# Design review: a nanobody against PqqD

The target was coenzyme PQQ synthesis protein D (PqqD) from Nocardiopsis.

Target sequence: MTGFTPAPGVRYAGTDDGAMLLDLSAGKFFGLNPTAATMWRFLACGTSPEETALRLASDLGVSAEQLVEDVRSLTAALLDRGLLSEEVSAP

Starting nanobody, numbered sequentially along the chain: EVQLQASGGGLVQAGGSLRLSCAASGRSISDAYVAWFRQAPGKEREFVTAISLRDGSTSYTDSVKGRFTISRDNAKNTVYLEMNSLKPEDTAVYYCATQAPGLRYDSPDPKDYDYWGQGTQVTVSS

Co-folded model of the target and the binder:
């Protein structure tokens, strides 16, 4: 089975207005708004984008269908930047 | 999905002015950075300016400071670039770009932007 994990050298720091991801290998900082910070915490623990959206949609009182697209877009962007990695199943 | 459309380009004499627009459709981008990049023929795409749609903070590349002004109208989902005192070296295709929902950080690197508009041509004659 495949999930996600923070890429090596990526750190998370919560803030009052969301979060920051620090990519130590690239020396870059990436800001996350409060909703995206919550998405990161679910994704980084291996939660699928679809399940992440369901959990967050319940909390926000919004359509899970629209939120799924946002979570998928964020996931793709985080993978493209090397901030998330796909987790390979252990033997 | 976010769709971006840059417009407002044209031909202008040196010293002239133009106003570019970057209109977003699909999703709200009220929390993102929107950036303008430009690409002259045979050159790499280069950063021009960016604005945070959350708080209005701006950044500019050195060569345009004092001449270009970026602004936003969140109600219209549009970002503007006012270009004054135009020079022939400003001639380029201008692109606007933004980030995936939830990301917000200022960057001059085009690889840090996820959605790109079609370009609009600006030509400054000497």
């Amino acid at each position: 089975m495949t999930g996600f994990t923070p890429a090596p050298g990526v750190r998370y720091a919560g803030t009052d207005d969301g979060a920051m991801l620090l990519d130590l290998s690239a020396g870059k900082f990436f800001g996350l708004n409060p909703t995206a910070a919550t998405m990161w915490r679910f994704l980084a623990c291996g939660t699928s984008p679809e399940e992440t959206a369901l959990r967050l949609a319940s909390d926000l009182g919004v359509s899970a269908e629209q939120l799924v697209e946002d979570v998928r877009s964020l996931t793709a962007a985080l993978l493209d930047r090397g901030l998330l990695s796909e987790e390979v199943s252990a033997p | 999905e976010v769709q971006l459309q840059a417009s407002g380009g044209g031909l202008v004499q040196a010293g002239g002015s133009l106003r570019l627009s970057c209109a977003a459709s699909g999703r709200s981008i009220s929390d993102a950075y929107v950036a303008w990049f430009r690409q002259a023929p045979g050159k790499e795409r280069e950063f021009v300016t960016a604005i945070s749609l959350r708080d209005g903070s701006t950044s500019y590349t050195d060569s345009v400071k004092g001449r270009f002004t970026i602004s936003r109208d969140n109600a219209k989902n549009t970002v503007y670039l006012e270009m004054n005192s135009l020079k022939p070296e400003d001639t380029a295709v201008y692109y606007c770009a933004t980030q995936a929902p939830g990301l917000r950080y200022d960057s001059p690197d085009p690889k840090d932007y996820d959605y790109w508009g079609q370009g609009t041509q600006v030509t400054v004659s000497s």

All structures and binding outcomes here are computed predictions, not measurements.

## CDR3 and the flanking CDR1 and CDR2 contacts

In round 1, with D31S/Y105D in place, predicted binding fell sharply from the starting design's, and no reliable pose emerged. Binder D31 had hydrogen-bonded to target N33, while Y105 had rested on target F30 and hydrogen-bonded to R81. Placing a charge against F30 may have been costly.

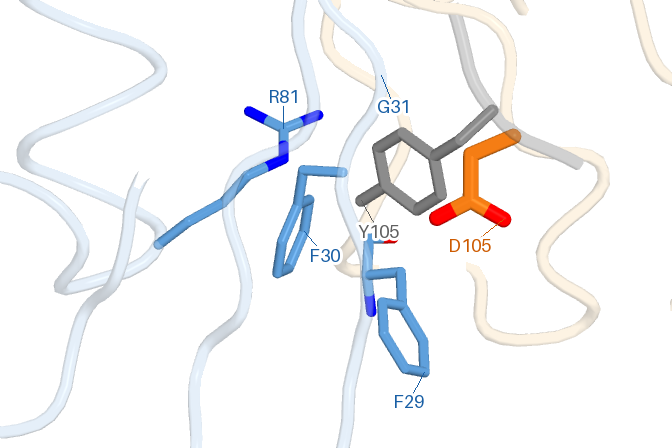
Y105D laid onto the earlier pose near target F30 and R81, with the old side chain gray, the new one orange and target residues blue. These views use one predicted model apiece and draw its polar contacts as dashes; some don't hold up in repeat predictions, and the text doesn't count them.

Round 2's G102Y/Y105F/Y113N variant was a far worse predicted binder than the incumbent, still the starting design, and could not be placed with confidence. Binder G102 had shared a backbone hydrogen bond with target N33, a close approach that tyrosine might obstruct. Y105F also removed the hydroxyl available to target R81, which Y113 had only grazed.

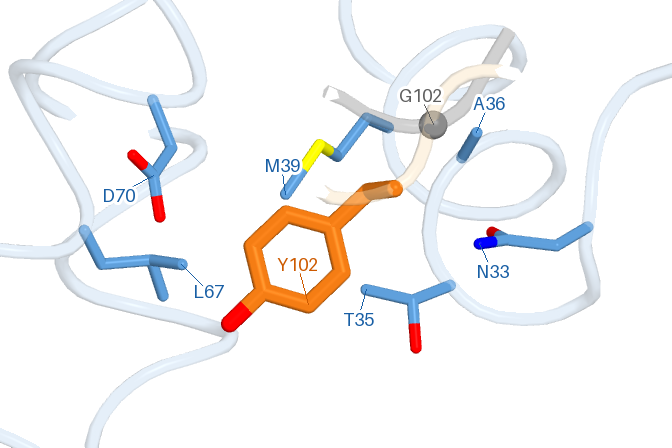
G102Y beside target N33, A36 and D70.

Against the same baseline, D114Y lowered predicted affinity in round 3. It removed a CDR3 salt bridge to target R81, and the uncertain pose gave no evidence of a replacement contact.

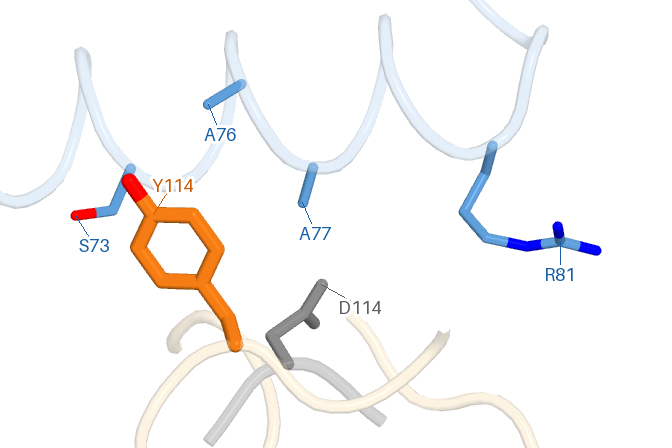
D114Y near target A76, A77 and R81.

With D31Y/R54H/R104Y in round 4, modelled binding fell. Binder R54 and R104 both lost their salt bridges to target D17, and Y31 touched target N33 without the former hydrogen bond. Y104 kept the backbone bond to target G31, while binder L103 shifted from target L74 to F30 and L32. The polar losses may have outweighed the new contacts.

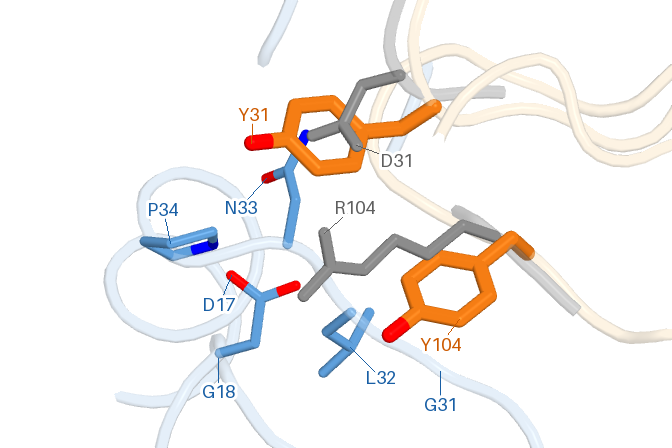
R104Y and D31Y with target D17, G31, L32 and N33.

The R27Q/L103Y/Y113R variant of round 5 was predicted to bind far worse than the incumbent, with no dependable pose. Binder R27 had formed a salt bridge with target D70, and L103 had lain against target L74. A hydroxyl in those nonpolar surroundings, or an arginine near target R81, could have been responsible.

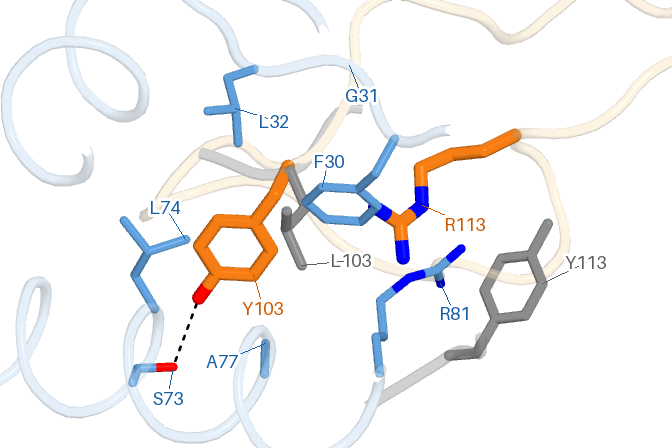
L103Y and Y113R near target L32, L74 and R81.

## The pocket at target L74 and the adjoining strand

Relative to the starting design, L103F raised predicted affinity in round 6 and became the incumbent. Where leucine had reached only target L74, phenylalanine also met L32, A77, L78 and R81. The larger nonpolar side chain apparently filled this pocket more fully.

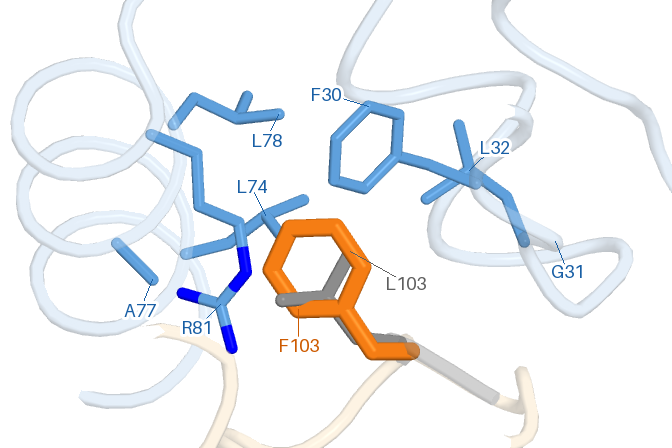
L103F among target L32, L74, A77, L78 and R81.

With R27Q/R104Y/Y105I in round 7, computed binding stayed about level, and the incumbent stood. Q27 traded the salt bridge for hydrogen bonds to target E69, D70 and S73. Y104 gave up target D17 but held G31 and L32, and I105 left target R81 to lie against K28 and F30. Binder D112 gained a salt bridge to R81, so gains and losses seemed to cancel.

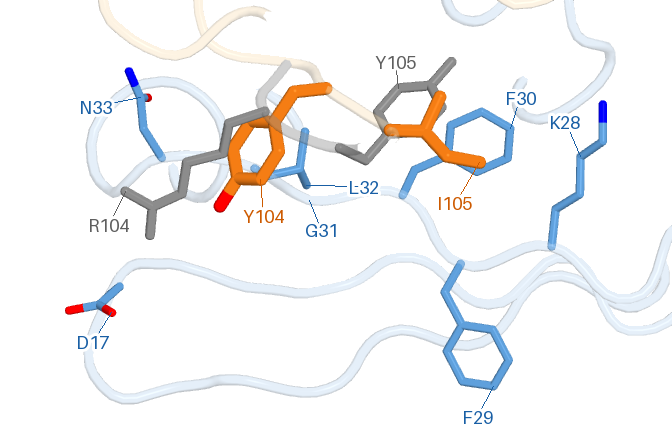
R104Y and Y105I along target K28, F30, G31 and L32.

Round 8's F103D/D114A variant was a much weaker predicted binder than the incumbent and had no trustworthy pose. It put a carboxylate where phenylalanine had sat among target leucines, probably a heavy desolvation cost, and removed D114's salt bridge to target R81.

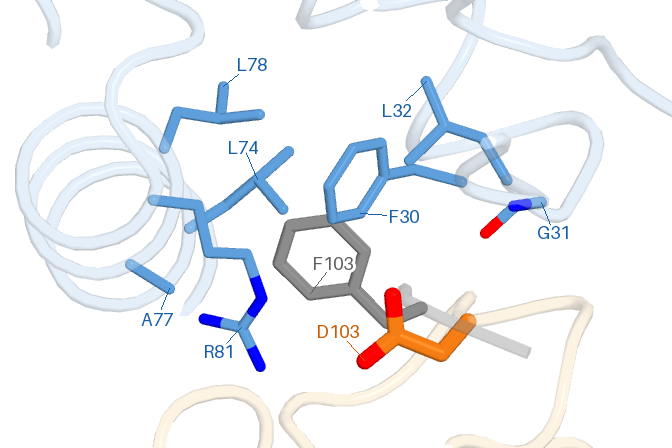
F103D laid onto the earlier pose near target L32, L74 and L78.

Measured against the incumbent's prediction, R27Q/F103L/D114W lowered expected affinity steeply in round 9, leaving the pose unresolved. The mutations removed salt bridges to target D70 and R81 and shrank the pocket residue, so no single cause stood out.

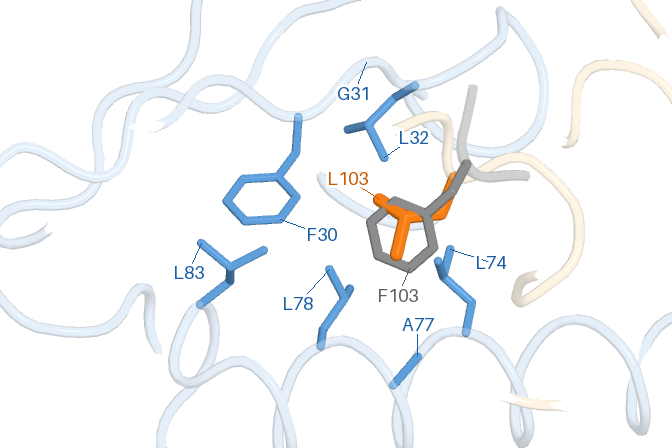
F103L near target F30, L32, L74 and L78.

With R104Y/Y105I/D114Y in round 10, predicted binding rose, and this variant became the incumbent. Y104 again exchanged target D17 for a hold centered on G31 and L32, and I105 lay along target K28, F29 and F30. Y114 surrendered the R81 salt bridge but covered target A76, A77 and D80, ending an aspartate's close approach to D80's like charge. Since D114Y alone had lowered predicted affinity, its value appeared to depend on the surrounding CDR3 residues.

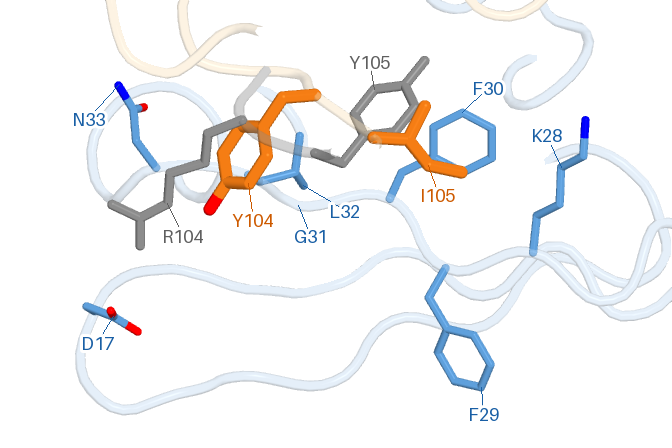
R104Y and Y105I beside target K28, F29, F30, G31 and L32.

## The CDR3 backbone and its neighboring side chains

The F103P variant of round 11 was predicted to bind far worse than the new incumbent, and its placement was uncertain. F103 had been touching target F30, L32, L74, A77, L78 and L83. Proline probably could not reach as deep, and may have distorted the loop between the backbone bonds at binder positions 102 and 104.

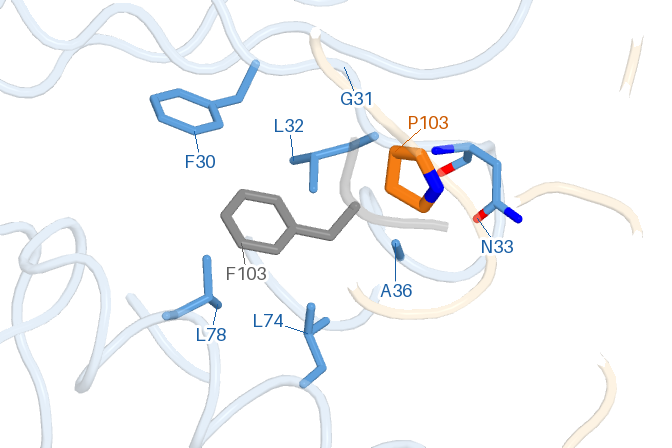
F103P laid onto the earlier pose near target F30, L32, L74 and L78.

From the same baseline, G102A/I105R greatly lowered predicted affinity in round 12, with no credible pose. Even a methyl group might have crowded G102's backbone bond to target N33. Arginine also replaced I105's nonpolar contact with a positive charge near target K28.

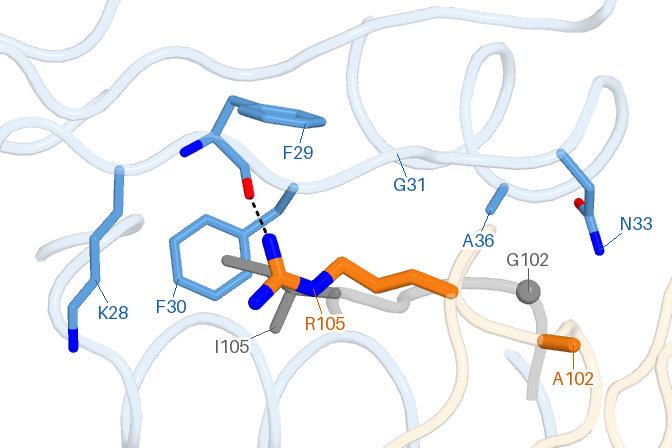
G102A and I105R near target K28, F30 and N33.

With G102S/Y104N in round 13, modelled binding dropped steeply and the pose was again unreliable. Serine added a side chain at the close approach to target N33, while asparagine removed the ring that had rested on target G31 and L32. Either could have loosened the backbone pairing.

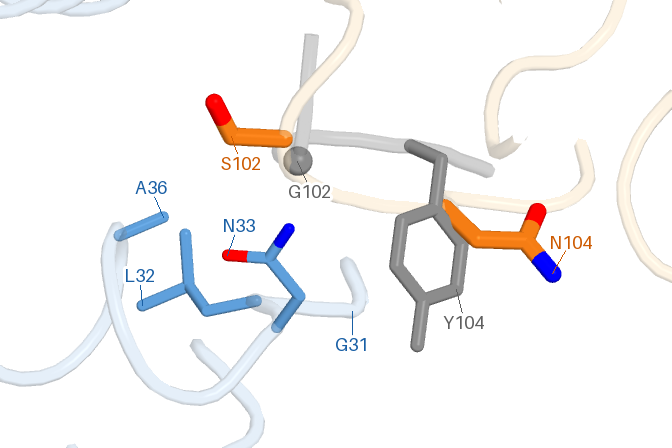
G102S and Y104N laid onto the earlier pose beside target G31, L32 and N33.

## The helical face around target D70 and A77

Round 14's R27Q/F103L variant was a better predicted binder than the incumbent and replaced it. Q27 held target D70 through a hydrogen bond instead of a salt bridge. L103 kept target F30, L32, L78 and L83 but lost L74 and A77, so the contacts did not readily explain the gain. The same pair had appeared in round 9 with different residues at binder positions 104, 105 and 114, which again suggested that context mattered.

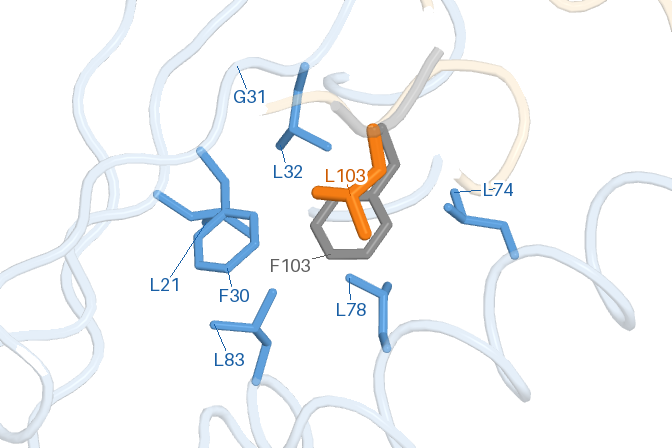
F103L among target F30, L32, L78 and L83.

Compared with this incumbent, Y104R/Y114T cut predicted affinity sharply in round 15. R104 kept the backbone bond to target G31 but lost L32 and did not recover its original salt bridge to D17. T114 merely brushed target R81, abandoning A76, A77 and D80.

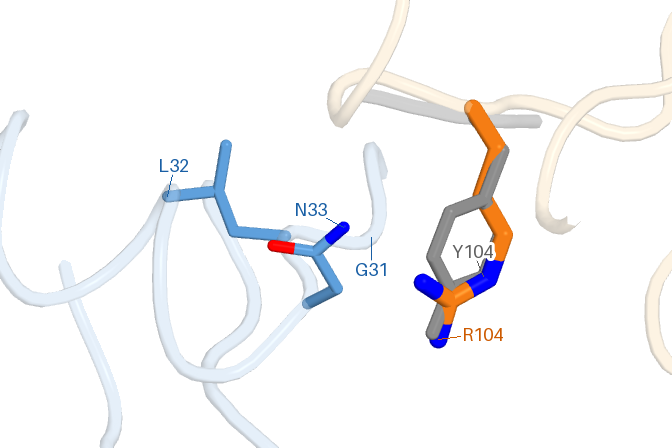
Y104R beside target G31, L32 and N33.

With Y104S/Y114D in round 16, predicted binding again fell far below the incumbent's. S104 retained only the backbone bond to target G31, and D114 regained the R81 salt bridge at the expense of tyrosine's packing on the target helix. Those polar bonds apparently could not stand in for the two rings.

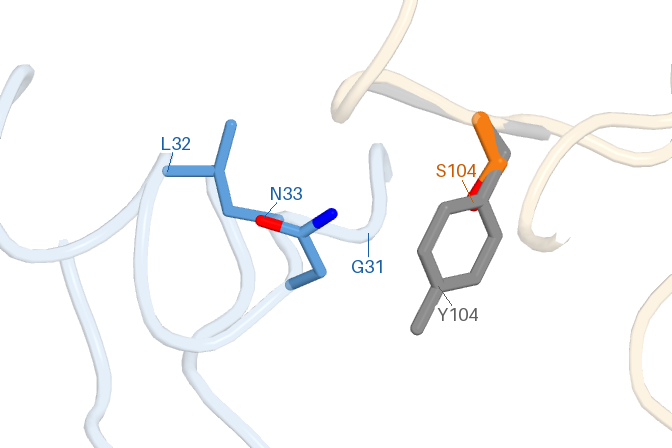
Y104S beside target G31, L32 and N33.

The D31N/G102Y/Y104W variant of round 17 was a far poorer predicted binder than the incumbent and lacked a convincing pose. It altered binder D31's hydrogen bond to target N33 and enlarged both residues that paired with the target backbone. Crowding at position 102 would fit the earlier glycine replacements, though none was made alone.

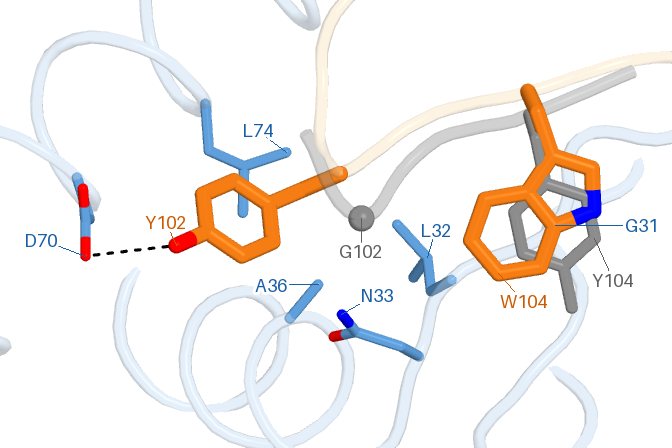
Y104W and G102Y near target G31, L32, N33 and A36.

Against the incumbent, L103F/D109N/Y114I lowered expected affinity severely in round 18, with no well-defined pose. D109N removed a salt bridge to target K28, and Y114I took the ring off target A76, A77 and D80. Phenylalanine had suited the pocket before, making these two the likelier causes.

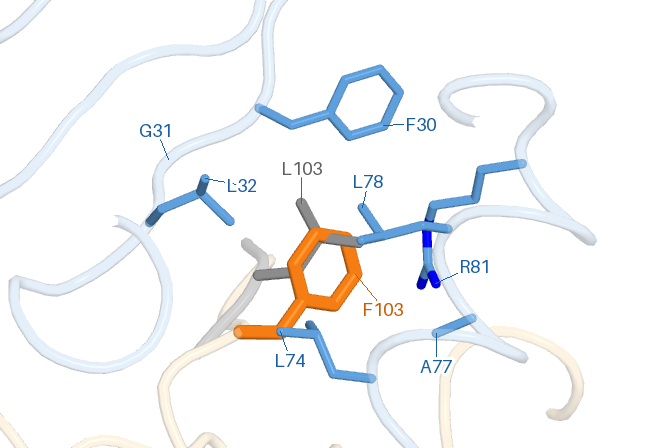
L103F near target F30, L32, L74 and L78.

## The whole interface

The best design was the round 14 variant, which differed from the start by R27Q/R104Y/Y105I/D114Y. It had a confidently modelled interface and was predicted to bind far better than the starting nanobody.

Final sequence: EVQLQASGGGLVQAGGSLRLSCAASGQSISDAYVAWFRQAPGKEREFVTAISLRDGSTSYTDSVKGRFTISRDNAKNTVYLEMNSLKPEDTAVYYCATQAPGLYIDSPDPKDYYYWGQGTQVTVSS

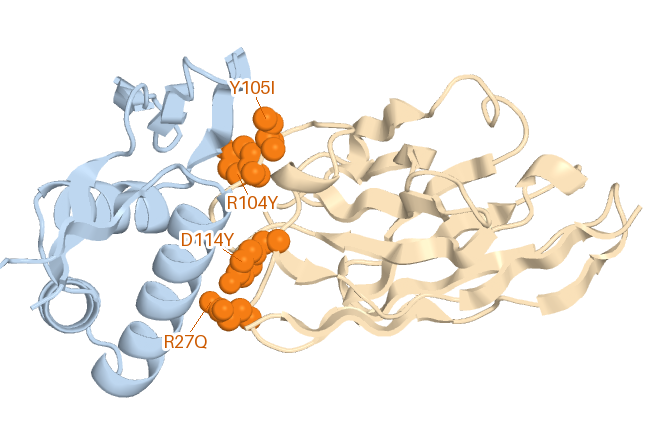
The final complex, with the target pale blue, the binder pale orange and side chains that differ from the start as orange spheres.

The predictions favored a CDR3 that paired its backbone with target G31 and N33, with glycine at binder position 102. Position 103 needed a nonpolar side chain for the pocket lined by target F30, L32, L78 and L83, either leucine or phenylalanine depending on the rest of the design. Tyrosine at 104, isoleucine at 105 and tyrosine at 114 were favored as a set, covering the target's strand from K28 to L32 and its helix at A76, A77 and D80.

Around that core, the favored design kept binder D109 and D112 paired with target K28, D112 also with R81, and hydrogen bonds from binder Q27 to target D70 and from binder D31 to target N33. R104's salt bridge to target D17 was dispensable.

The predictions argued most directly against proline at 103. On the weaker evidence of combined mutations, they also disfavored any side chain at 102, aspartate or tyrosine at 103, a charge at 105, and replacing the tyrosines at 104 and 114 once the set was in place.